Researcher: This site on large ribosomal subunit protein bL21, from the Terrabacteria group, mixes greasy and charged side chains on its strands, next to an acidic loop. A binder has to cover the nonpolar parts without leaving polar groups buried and unpaired. Ours is a nanobody, numbered sequentially along its chain rather than by an antibody scheme.

The target is: MYAIIATGGKQYKVSEGDVIKVEKLGVEAGSAYTFDQVLVVGGEETKVGDPVVAGATVEASVVEDGKDKKVIVYKYKRKTGYHKKQGHRQPYTKVKIEKINA

The starting nanobody is: EVQLVESGGGLVQPGGSLRLSCAASRFISSFEFMYWVRQAPGKGLEWVSEIIKKGDTTKYPDSVKGRFTISRDNAKNTLYLQMNSLRPEDTAVYYCAAEKYLDEYDPHYVAEYRGQGTLVTVSS

Backbone model:
């Protein structure tokens, strides 16, 4: 059984026990969190929301907040002097999917 | 960016047949999961068929099993729903939908797309 949830302007396909990174949620590590924007619940029969599946939720626990690093563009010494590193971090919240309530 | 466009709806007598098409603006081979849903007047969405890319596995609810057949043609970028032995209760707007993985290294990051629908009316 899986669900598709919408959070932070993105969609995620999840099953119980998954550990995923989502857009920052703004909650403390160790907290319980419930996703209530469930678009699809897949199983023996598929439930499809309009736009959400009524009464469906996905319970999760917050593992951590963090930022991912992005690829750094190097510049050649003769143009700008030395190698120049710039990182762009993308905020995320890591969650463990505990239960899909359909 | 991804667009799904349904066609083939219309008026048909009970017992008749229709074939719905869903044209995609991207290669349908990139969709892991495609399905048809319908909405009868004043009702919620009802799932009526699905096809999973792996092995072209198909599923149907009992209400349409044996009468409806989902298929896809990757060369034509088209999903089909063959509807036979149509009944008045099959009257609905039919939508196609698809799920696509957005990152080949992260199977959790997906997008779900739906079309605008095609009307099927089953009436004497």
């Amino acid at each position: 059984m899986y669900a598709i949830i919408a959070t932070g302007g993105k969609q995620y396909k999840v099953s119980e026990g998954d550990v995923i990174k989502v857009e920052k949620l703004g909650v403390e590590a160790g907290s319980a969190y419930t996703f209530d924007q469930v678009l699809v619940v897949g199983g023996e029969e598929t439930k499809v929301g309009d736009p959400v599946v009524a009464g469906a939720t996905v319970e999760a626990s917050v593992v951590e907040d963090g930022k991912d690093k992005k690829v750094i563009v190097y510049k050649y010494k003769r143009k700008t002097g030395y190698h120049k590193k710039q990182g762009h971090r993308q905020p995320y919240t890591k969650v463990k999917i505990e239960k899909i309530n359909a | 960016e991804v667009q799904l466009v349904e066609s083939g709806g219309g008026l048909v007598q009970p017992g008749g047949s229709l074939r719905l098409s869903c044209a995609a603006s991207r290669f349908i081979s990139s969709f892991e999961f495609m399905y048809w849903v319908r909405q009868a007047p004043g009702k919620g969405l009802e799932w009526v068929s699905e096809i999973i890319k792996k092995g072209d596995t198909t599923k149907y609810p009992d209400s349409v099993k044996g009468r409806f057949t989902i298929s896809r043609d990757n060369a034509k970028n088209t999903l089909y729903l063959q509807m036979n032995s149509l009944r008045p209760e099959d009257t609905a707007v039919y939508y196609c939908a698809a799920e696509k993985y957005l990152d080949e290294y992260d199977p959790h990051y997906v997008a779900e797309y739906r079309g605008q629908g095609t009307l099927v009316t089953v009436s004497s």

Modeller: Every structure and change in binding I describe is computed, and none is measured. Each round makes a mutation in the template, meaning the best nanobody so far, and is compared with it.

Researcher: Choose a label for p.Phe33Ile, in CDR1: beneficial, detrimental or neutral.

Modeller: Beneficial, by prediction. The binder's Phe33 only grazes target Tyr2 and Thr46, whereas Ile33 rests against Tyr2, and binder Glu99 now packs against that tyrosine too. The smaller, branched side chain may fit better beside the ring. Ile33 joins the template.

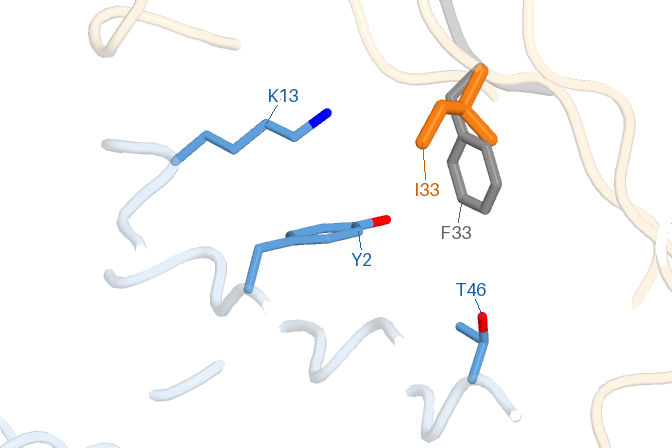
Position 33 in p.Phe33Ile, with the old side chain gray, the new one orange, and target Tyr2, Lys13 and Thr46 blue. These views use one predicted model apiece and draw its polar contacts as dashes; only those that persist from model to model count as bonds in the text.

Researcher: What does p.His108Thr, in CDR3, do to binding?

Modeller: Negative, and the predicted loss is large. The binder's His108 pairs its backbone with target Lys13, hydrogen-bonds to Asp18, and lies against Asp18 and Ile20. With threonine, no reliable binding arrangement emerges. It may be too short to cover that surface.

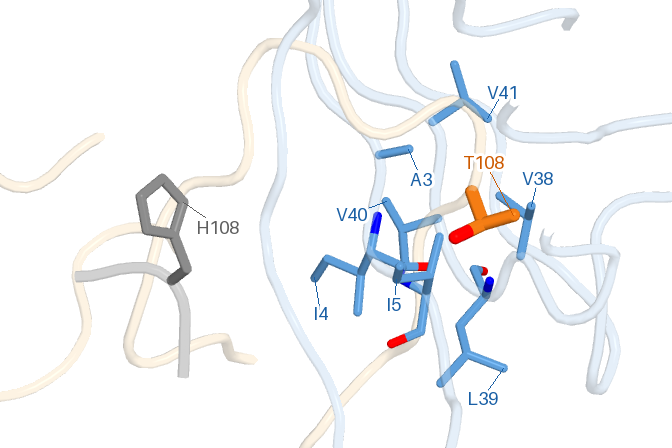
The p.His108Thr variant laid onto the template's pose, with target residues including Ile4, Leu39 and Val40.

Researcher: How would p.His108Gln change engagement with the target?

Modeller: It is expected to weaken engagement greatly. Glutamine can donate and accept hydrogen bonds, as histidine can, yet this nanobody cannot be placed with confidence. I infer that polarity alone does not replace a flat ring over target Asp18 and Ile20.

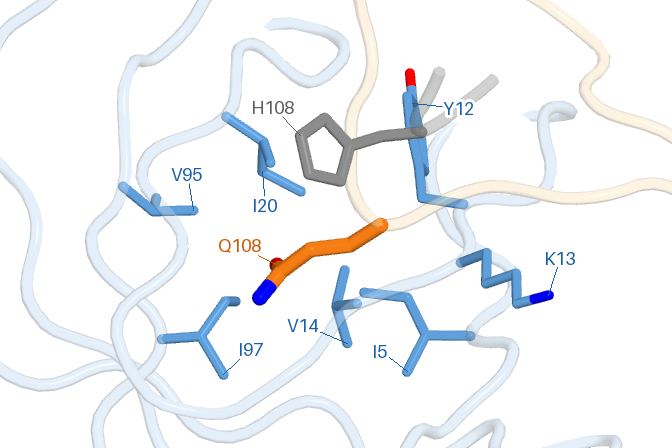
The p.His108Gln variant laid onto the template's pose, with target residues including Tyr12, Lys13 and Ile20.

Researcher: Does p.Glu99Asp, in CDR3, hurt binding?

Modeller: Yes, it is predicted to hurt badly. The binder's Glu99 forms a salt bridge with target Lys13, hydrogen-bonds to Tyr2, and packs against Tyr2 and Ile4. Aspartate keeps the charge but is one methylene shorter, and it yields no dependable complex. Reach or packing surface may matter more here than charge.

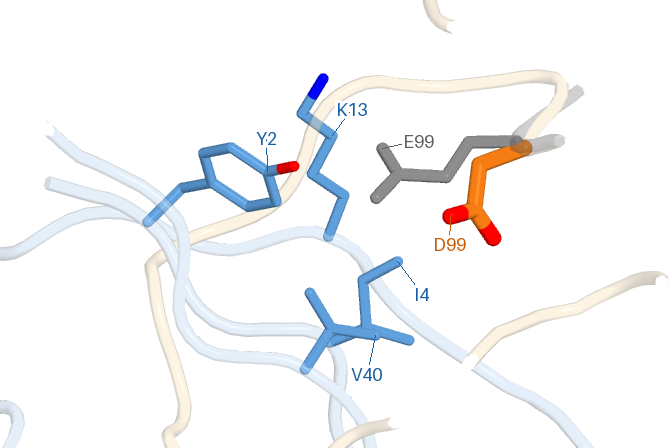
The p.Glu99Asp variant laid onto the template's pose, with target Tyr2, Ile4, Lys13 and Val40.

Researcher: Which label fits p.Tyr109Ala, also in CDR3?

Modeller: Strongly detrimental, as modelled. The binder's Tyr109 leans on target Lys10, while the alanine variant has no well-defined position on the target. That leaves it unclear whether the cost comes from lost contact or from a change in the loop's preferred shape.

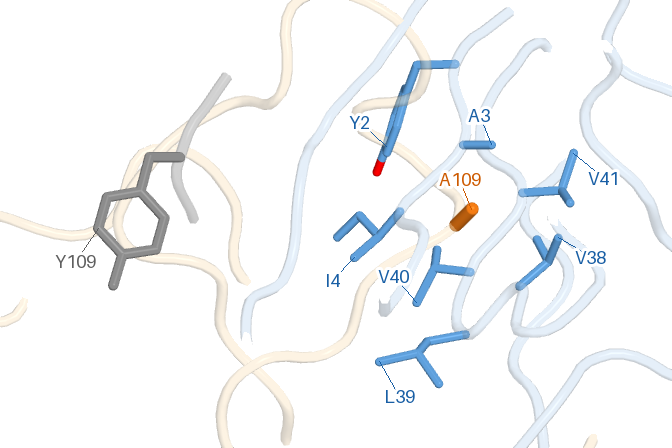
The p.Tyr109Ala variant laid onto the template's pose, with target residues including Tyr2, Ile4 and Val40.

Researcher: What's the effect of p.His108Leu?

Modeller: Negative, by a wide predicted margin. No trustworthy arrangement replaces histidine's contacts with target Lys13, Asp18 and Ile20. Leucine might seem a natural partner for Ile20, but nonpolar bulk alone is apparently not enough. The template still carries only p.Phe33Ile.

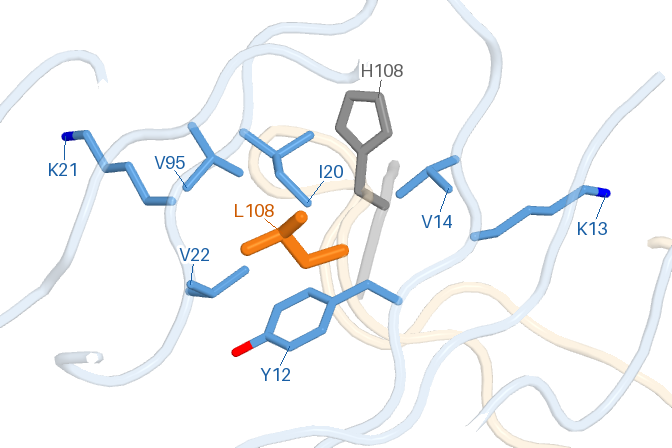
The p.His108Leu variant laid onto the template's pose, with target residues including Lys13, Val14 and Ile20.

Researcher: How would p.Glu112Phe, in CDR3, change engagement?

Modeller: It strengthens predicted engagement greatly. The binder's Glu112 holds target Gln11 through a backbone hydrogen bond, but sets a charged side chain against nonpolar Val40. Phe112 keeps the bond and covers target Ile4, Val40 and Val48, a greasy patch that probably suits the ring far better.

Its neighbours adjust too. Binder Tyr35 leaves target Val48, packs against Thr46 and hydrogen-bonds to Tyr2, while binder Glu99 gives up Tyr2 and packs against Lys13. Phe112 is carried forward.

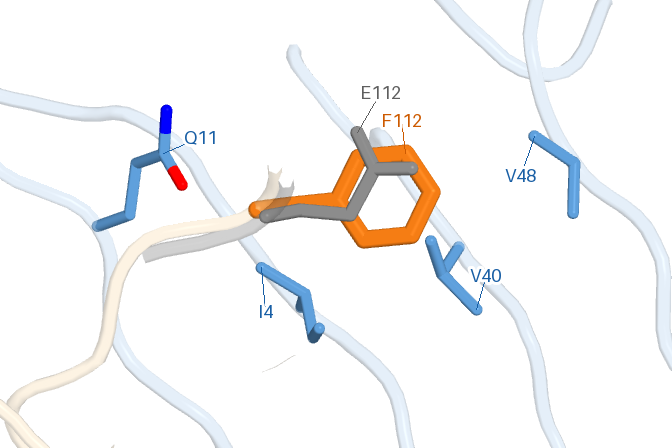
Position 112 in p.Glu112Phe, with target Ile4, Gln11, Val40 and Val48.

Researcher: Does p.Phe112Tyr hurt binding?

Modeller: Yes, computed binding weakens. The binder's Tyr112 retains the bond to target Gln11 and the contact with Val40, but loses Ile4 and Val48. Binder Tyr35 also loses its new contacts, and Glu99 shifts back toward target Tyr2. The added hydroxyl is probably hard to accommodate in a nonpolar patch, so Phe112 stays.

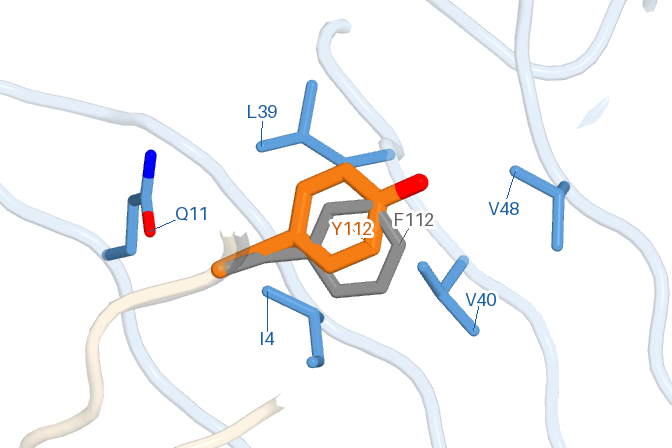
Position 112 in p.Phe112Tyr, with target Ile4, Gln11, Leu39, Val40 and Val48.

Researcher: Is p.Val110Met, in CDR3, beneficial, detrimental or neutral?

Modeller: Detrimental, with a large predicted loss. The binder's Val110 nestles among target Ile4, Gln11, Tyr12 and Lys13, pairing its backbone with Gln11. Methionine preserves the pairing but packs only against Lys13. Binder Phe112 also comes off target Ile4, and Glu99 trades its packing on target Lys13 for contacts with Tyr2. A long, flexible chain seems a poor match for this compact space.

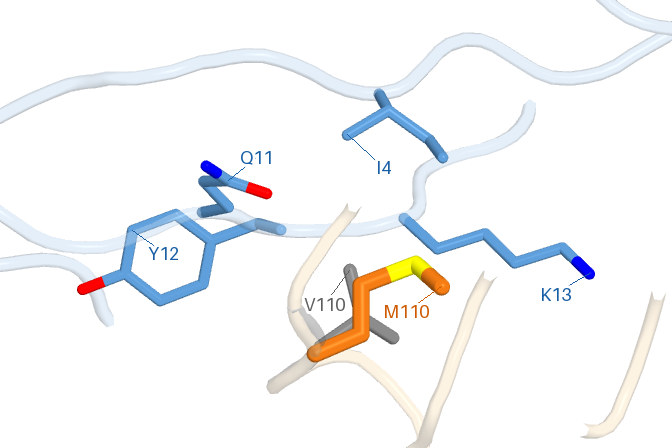
Position 110 in p.Val110Met, with target Ile4, Gln11, Tyr12 and Lys13.

Researcher: Give me a word for the effect of p.Lys59Val, in CDR2.

Modeller: Negative, in the prediction. The binder's Lys59 donates a hydrogen bond to the backbone of target Gly43. Valine has neither the reach nor a side-chain donor, and merely brushes Glu44. Losing a positive charge beside the target's acidic loop may add to the cost.

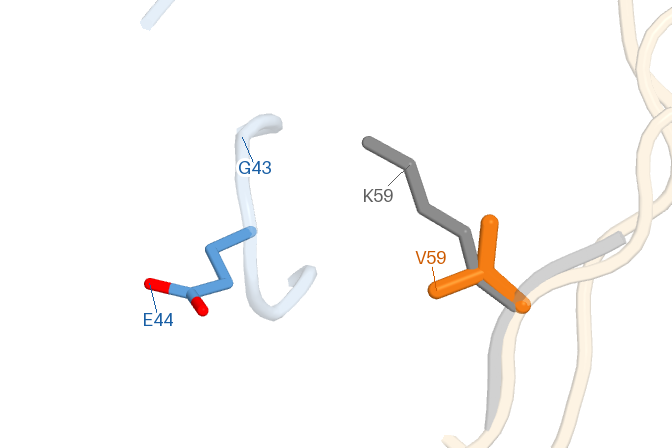
Position 59 in p.Lys59Val, with target Gly43 and Glu44.

Researcher: What would p.His108Trp do to engagement?

Modeller: It weakens modelled engagement. Like histidine, the binder's Trp108 pairs with the backbone of target Lys13 and covers Asp18 and Ile20. It gains a hydrogen bond to Asp18, which histidine lacks in this template, but loses histidine's additional bond to the Lys13 backbone. That exchange doesn't clearly explain the decline, though the double ring may be oversized.

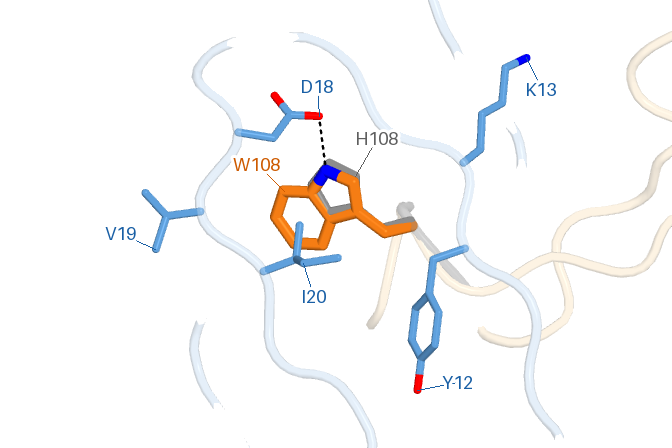
Position 108 in p.His108Trp, with target Tyr12, Lys13, Asp18, Val19 and Ile20.

Researcher: Does p.Glu99Trp hurt binding?

Modeller: No, it is predicted to help. The binder gives up its salt bridge to target Lys13, but Trp99 still packs against Ile4 and Lys13, and binder Phe112 gains contact with target Leu39. The broad indole plausibly covers the isoleucine and the lysine's hydrocarbon stem well enough to outweigh the lost charge pair. That would also fit the poor result with the shorter aspartate. Trp99 enters the template.

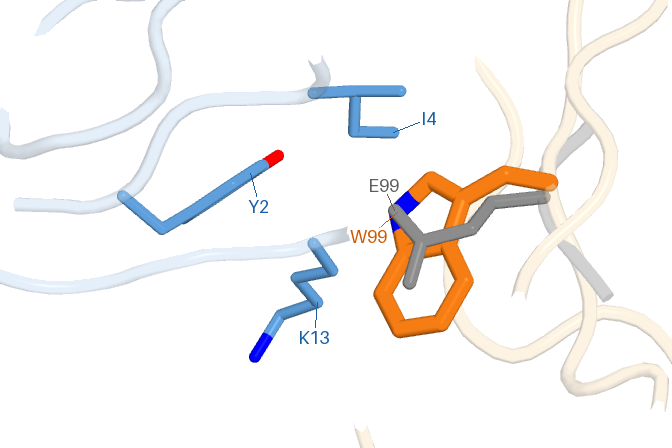
Position 99 in p.Glu99Trp, with target Tyr2, Ile4 and Lys13.

Researcher: Choose a label for p.Tyr109Thr.

Modeller: Neutral, as computed. Tyrosine's packing against target Lys10 gives way to faint contact with Gln11 and Tyr12, and binder Phe112 loses target Val48. The Lys10 contact therefore looks dispensable. Threonine branches at its beta carbon and favors an extended backbone more than alanine does, which may explain their different results. The template keeps Tyr109.

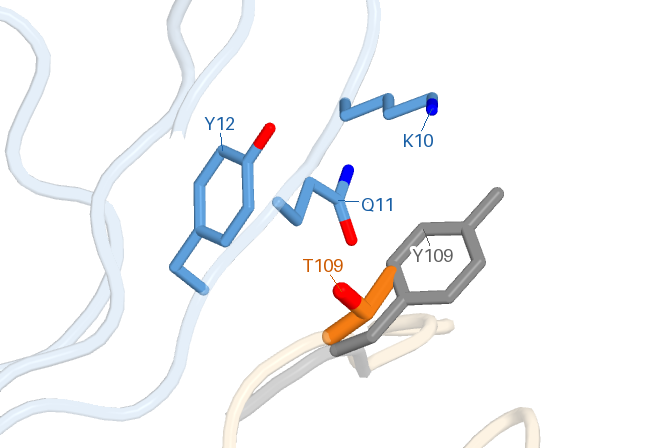
Position 109 in p.Tyr109Thr, with target Lys10, Gln11 and Tyr12.

Researcher: And the effect of p.Ile33Met?

Modeller: Neutral is the prediction. The binder's Met33 only skims target Tyr2, where isoleucine sits against it. Close packing there is apparently not essential in this template, so it may not be the whole reason isoleucine outranks phenylalanine. Ile33 remains.

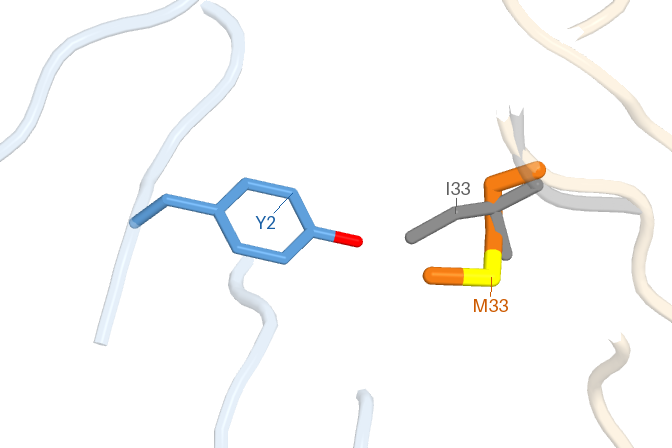
Position 33 in p.Ile33Met, with target Tyr2.

Researcher: How would p.Val110Asn change engagement?

Modeller: It is expected to weaken engagement sharply. The binder's Asn110 keeps the backbone bond and packing with target Gln11 but loses Ile4, Tyr12 and Lys13. Binder His108 picks up target Tyr12, while Phe112 loses target Leu39. Asparagine is close to valine in size, which suggests that shape and nonpolar character matter as well as length.

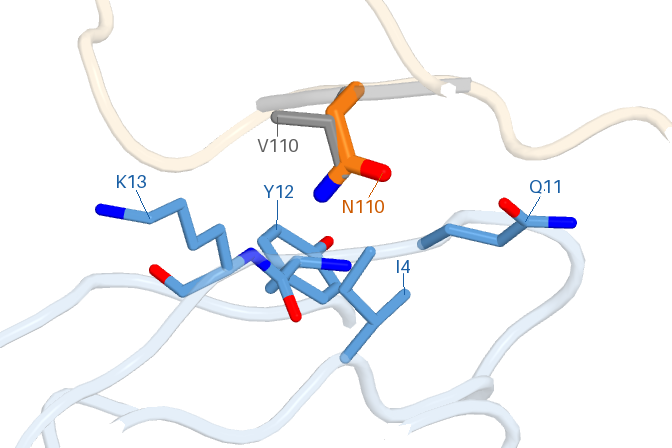
Position 110 in p.Val110Asn, with target Ile4, Gln11, Tyr12 and Lys13.

Researcher: Does p.His108Phe hurt binding?

Modeller: No, predicted binding is essentially unchanged. The binder's Phe108 keeps the backbone pairing with target Lys13 and lies over Asp18 and Ile20, losing only the additional bond to the Lys13 backbone. Taken with the other replacements here, this suggests that a single flat ring matters more than side-chain hydrogen bonding. His108 stays.

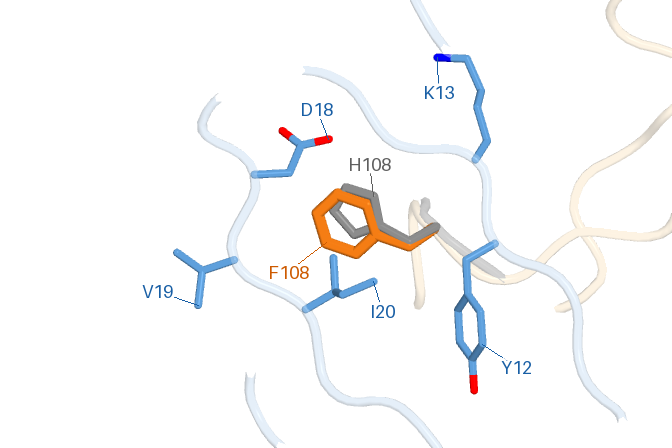
Position 108 in p.His108Phe, with target Tyr12, Lys13, Asp18, Val19 and Ile20.

Researcher: Which label does p.Tyr109Val get?

Modeller: Neutral, by prediction. The binder's Val109 rests against target Tyr12 instead of Lys10. Valine, threonine and tyrosine all suit an extended strand, so this position may mainly support the backbone pairing on either side. Alanine's result comes from an earlier template, however, which limits the comparison. Tyr109 is retained.

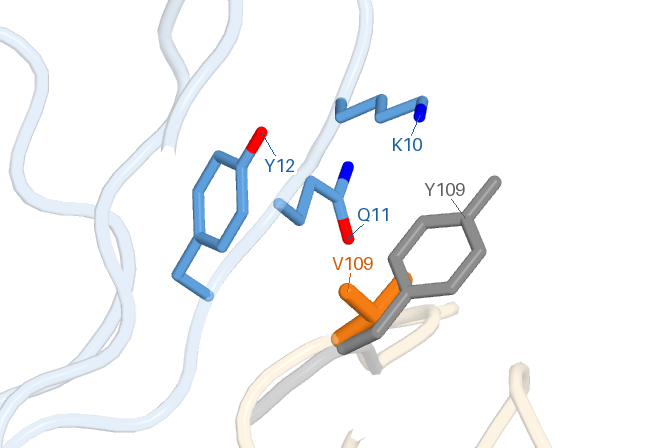
Position 109 in p.Tyr109Val, with target Lys10, Gln11 and Tyr12.

Researcher: What's the effect of p.Ala111Tyr, in CDR3?

Modeller: Neutral, as modelled. The binder's Ala111 hardly reaches target Gln11. Tyrosine packs against it, but binder Phe112 loses target Leu39, and the gain and loss may cancel. The template keeps Ala111.

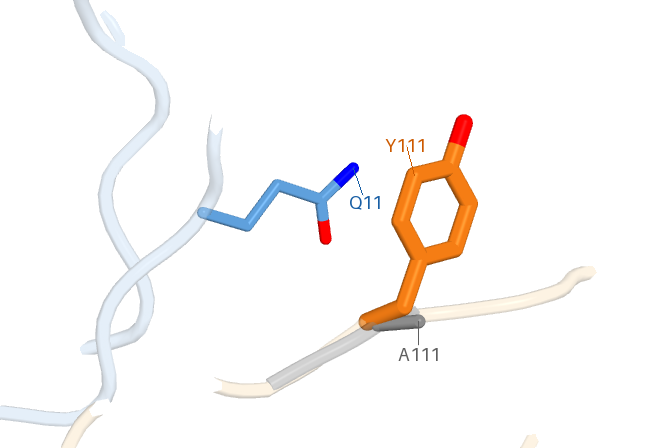
Position 111 in p.Ala111Tyr, with target Gln11.

Researcher: Which design ranks highest overall?

Modeller: The one combining p.Phe33Ile, p.Glu99Trp and p.Glu112Phe. Its predicted binding is far better than that of the starting nanobody, and its interface is modelled with confidence.

Its sequence is: EVQLVESGGGLVQPGGSLRLSCAASRFISSFEIMYWVRQAPGKGLEWVSEIIKKGDTTKYPDSVKGRFTISRDNAKNTLYLQMNSLRPEDTAVYYCAAWKYLDEYDPHYVAFYRGQGTLVTVSS

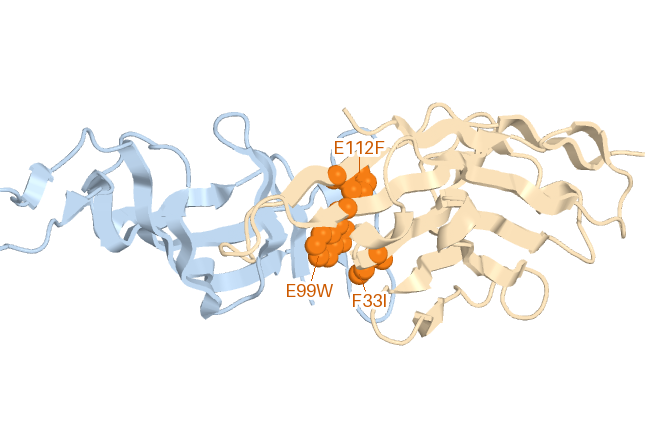
The whole final complex, with the target pale blue, the binder pale orange, and the side chains that differ from the start as orange spheres.

Researcher: What does this target want from a binder?

Modeller: The predictions favor a CDR3 that hydrogen-bonds through its backbone to target Gln11 and Lys13 while covering the nonpolar surface nearby. On the binder, that means a compact valine at 110, phenylalanine at 112 against target Leu39, Val40 and Val48, and a broad tryptophan at 99 over target Ile4 and Lys13. Binder position 108 does best with a single aromatic ring, histidine or phenylalanine, over target Asp18 and Ile20.

Polar contacts have their place at the acidic loop, where binder Lys59 reaches target Gly43. Binder Glu50 also bonds to target Thr46, and binder Arg114 pairs with target Asp50, though no mutation tests either. There is more freedom at binder position 33, which takes isoleucine or methionine, at 109, which takes tyrosine, threonine or valine, and at 111, which takes alanine or tyrosine.

The predictions argue against a long or polar side chain at 110, a charge or hydroxyl at 112, and a nonaromatic or oversized residue at 108. They also disfavor phenylalanine at 33, and shortening 59 to valine, 99 to aspartate or 109 to alanine.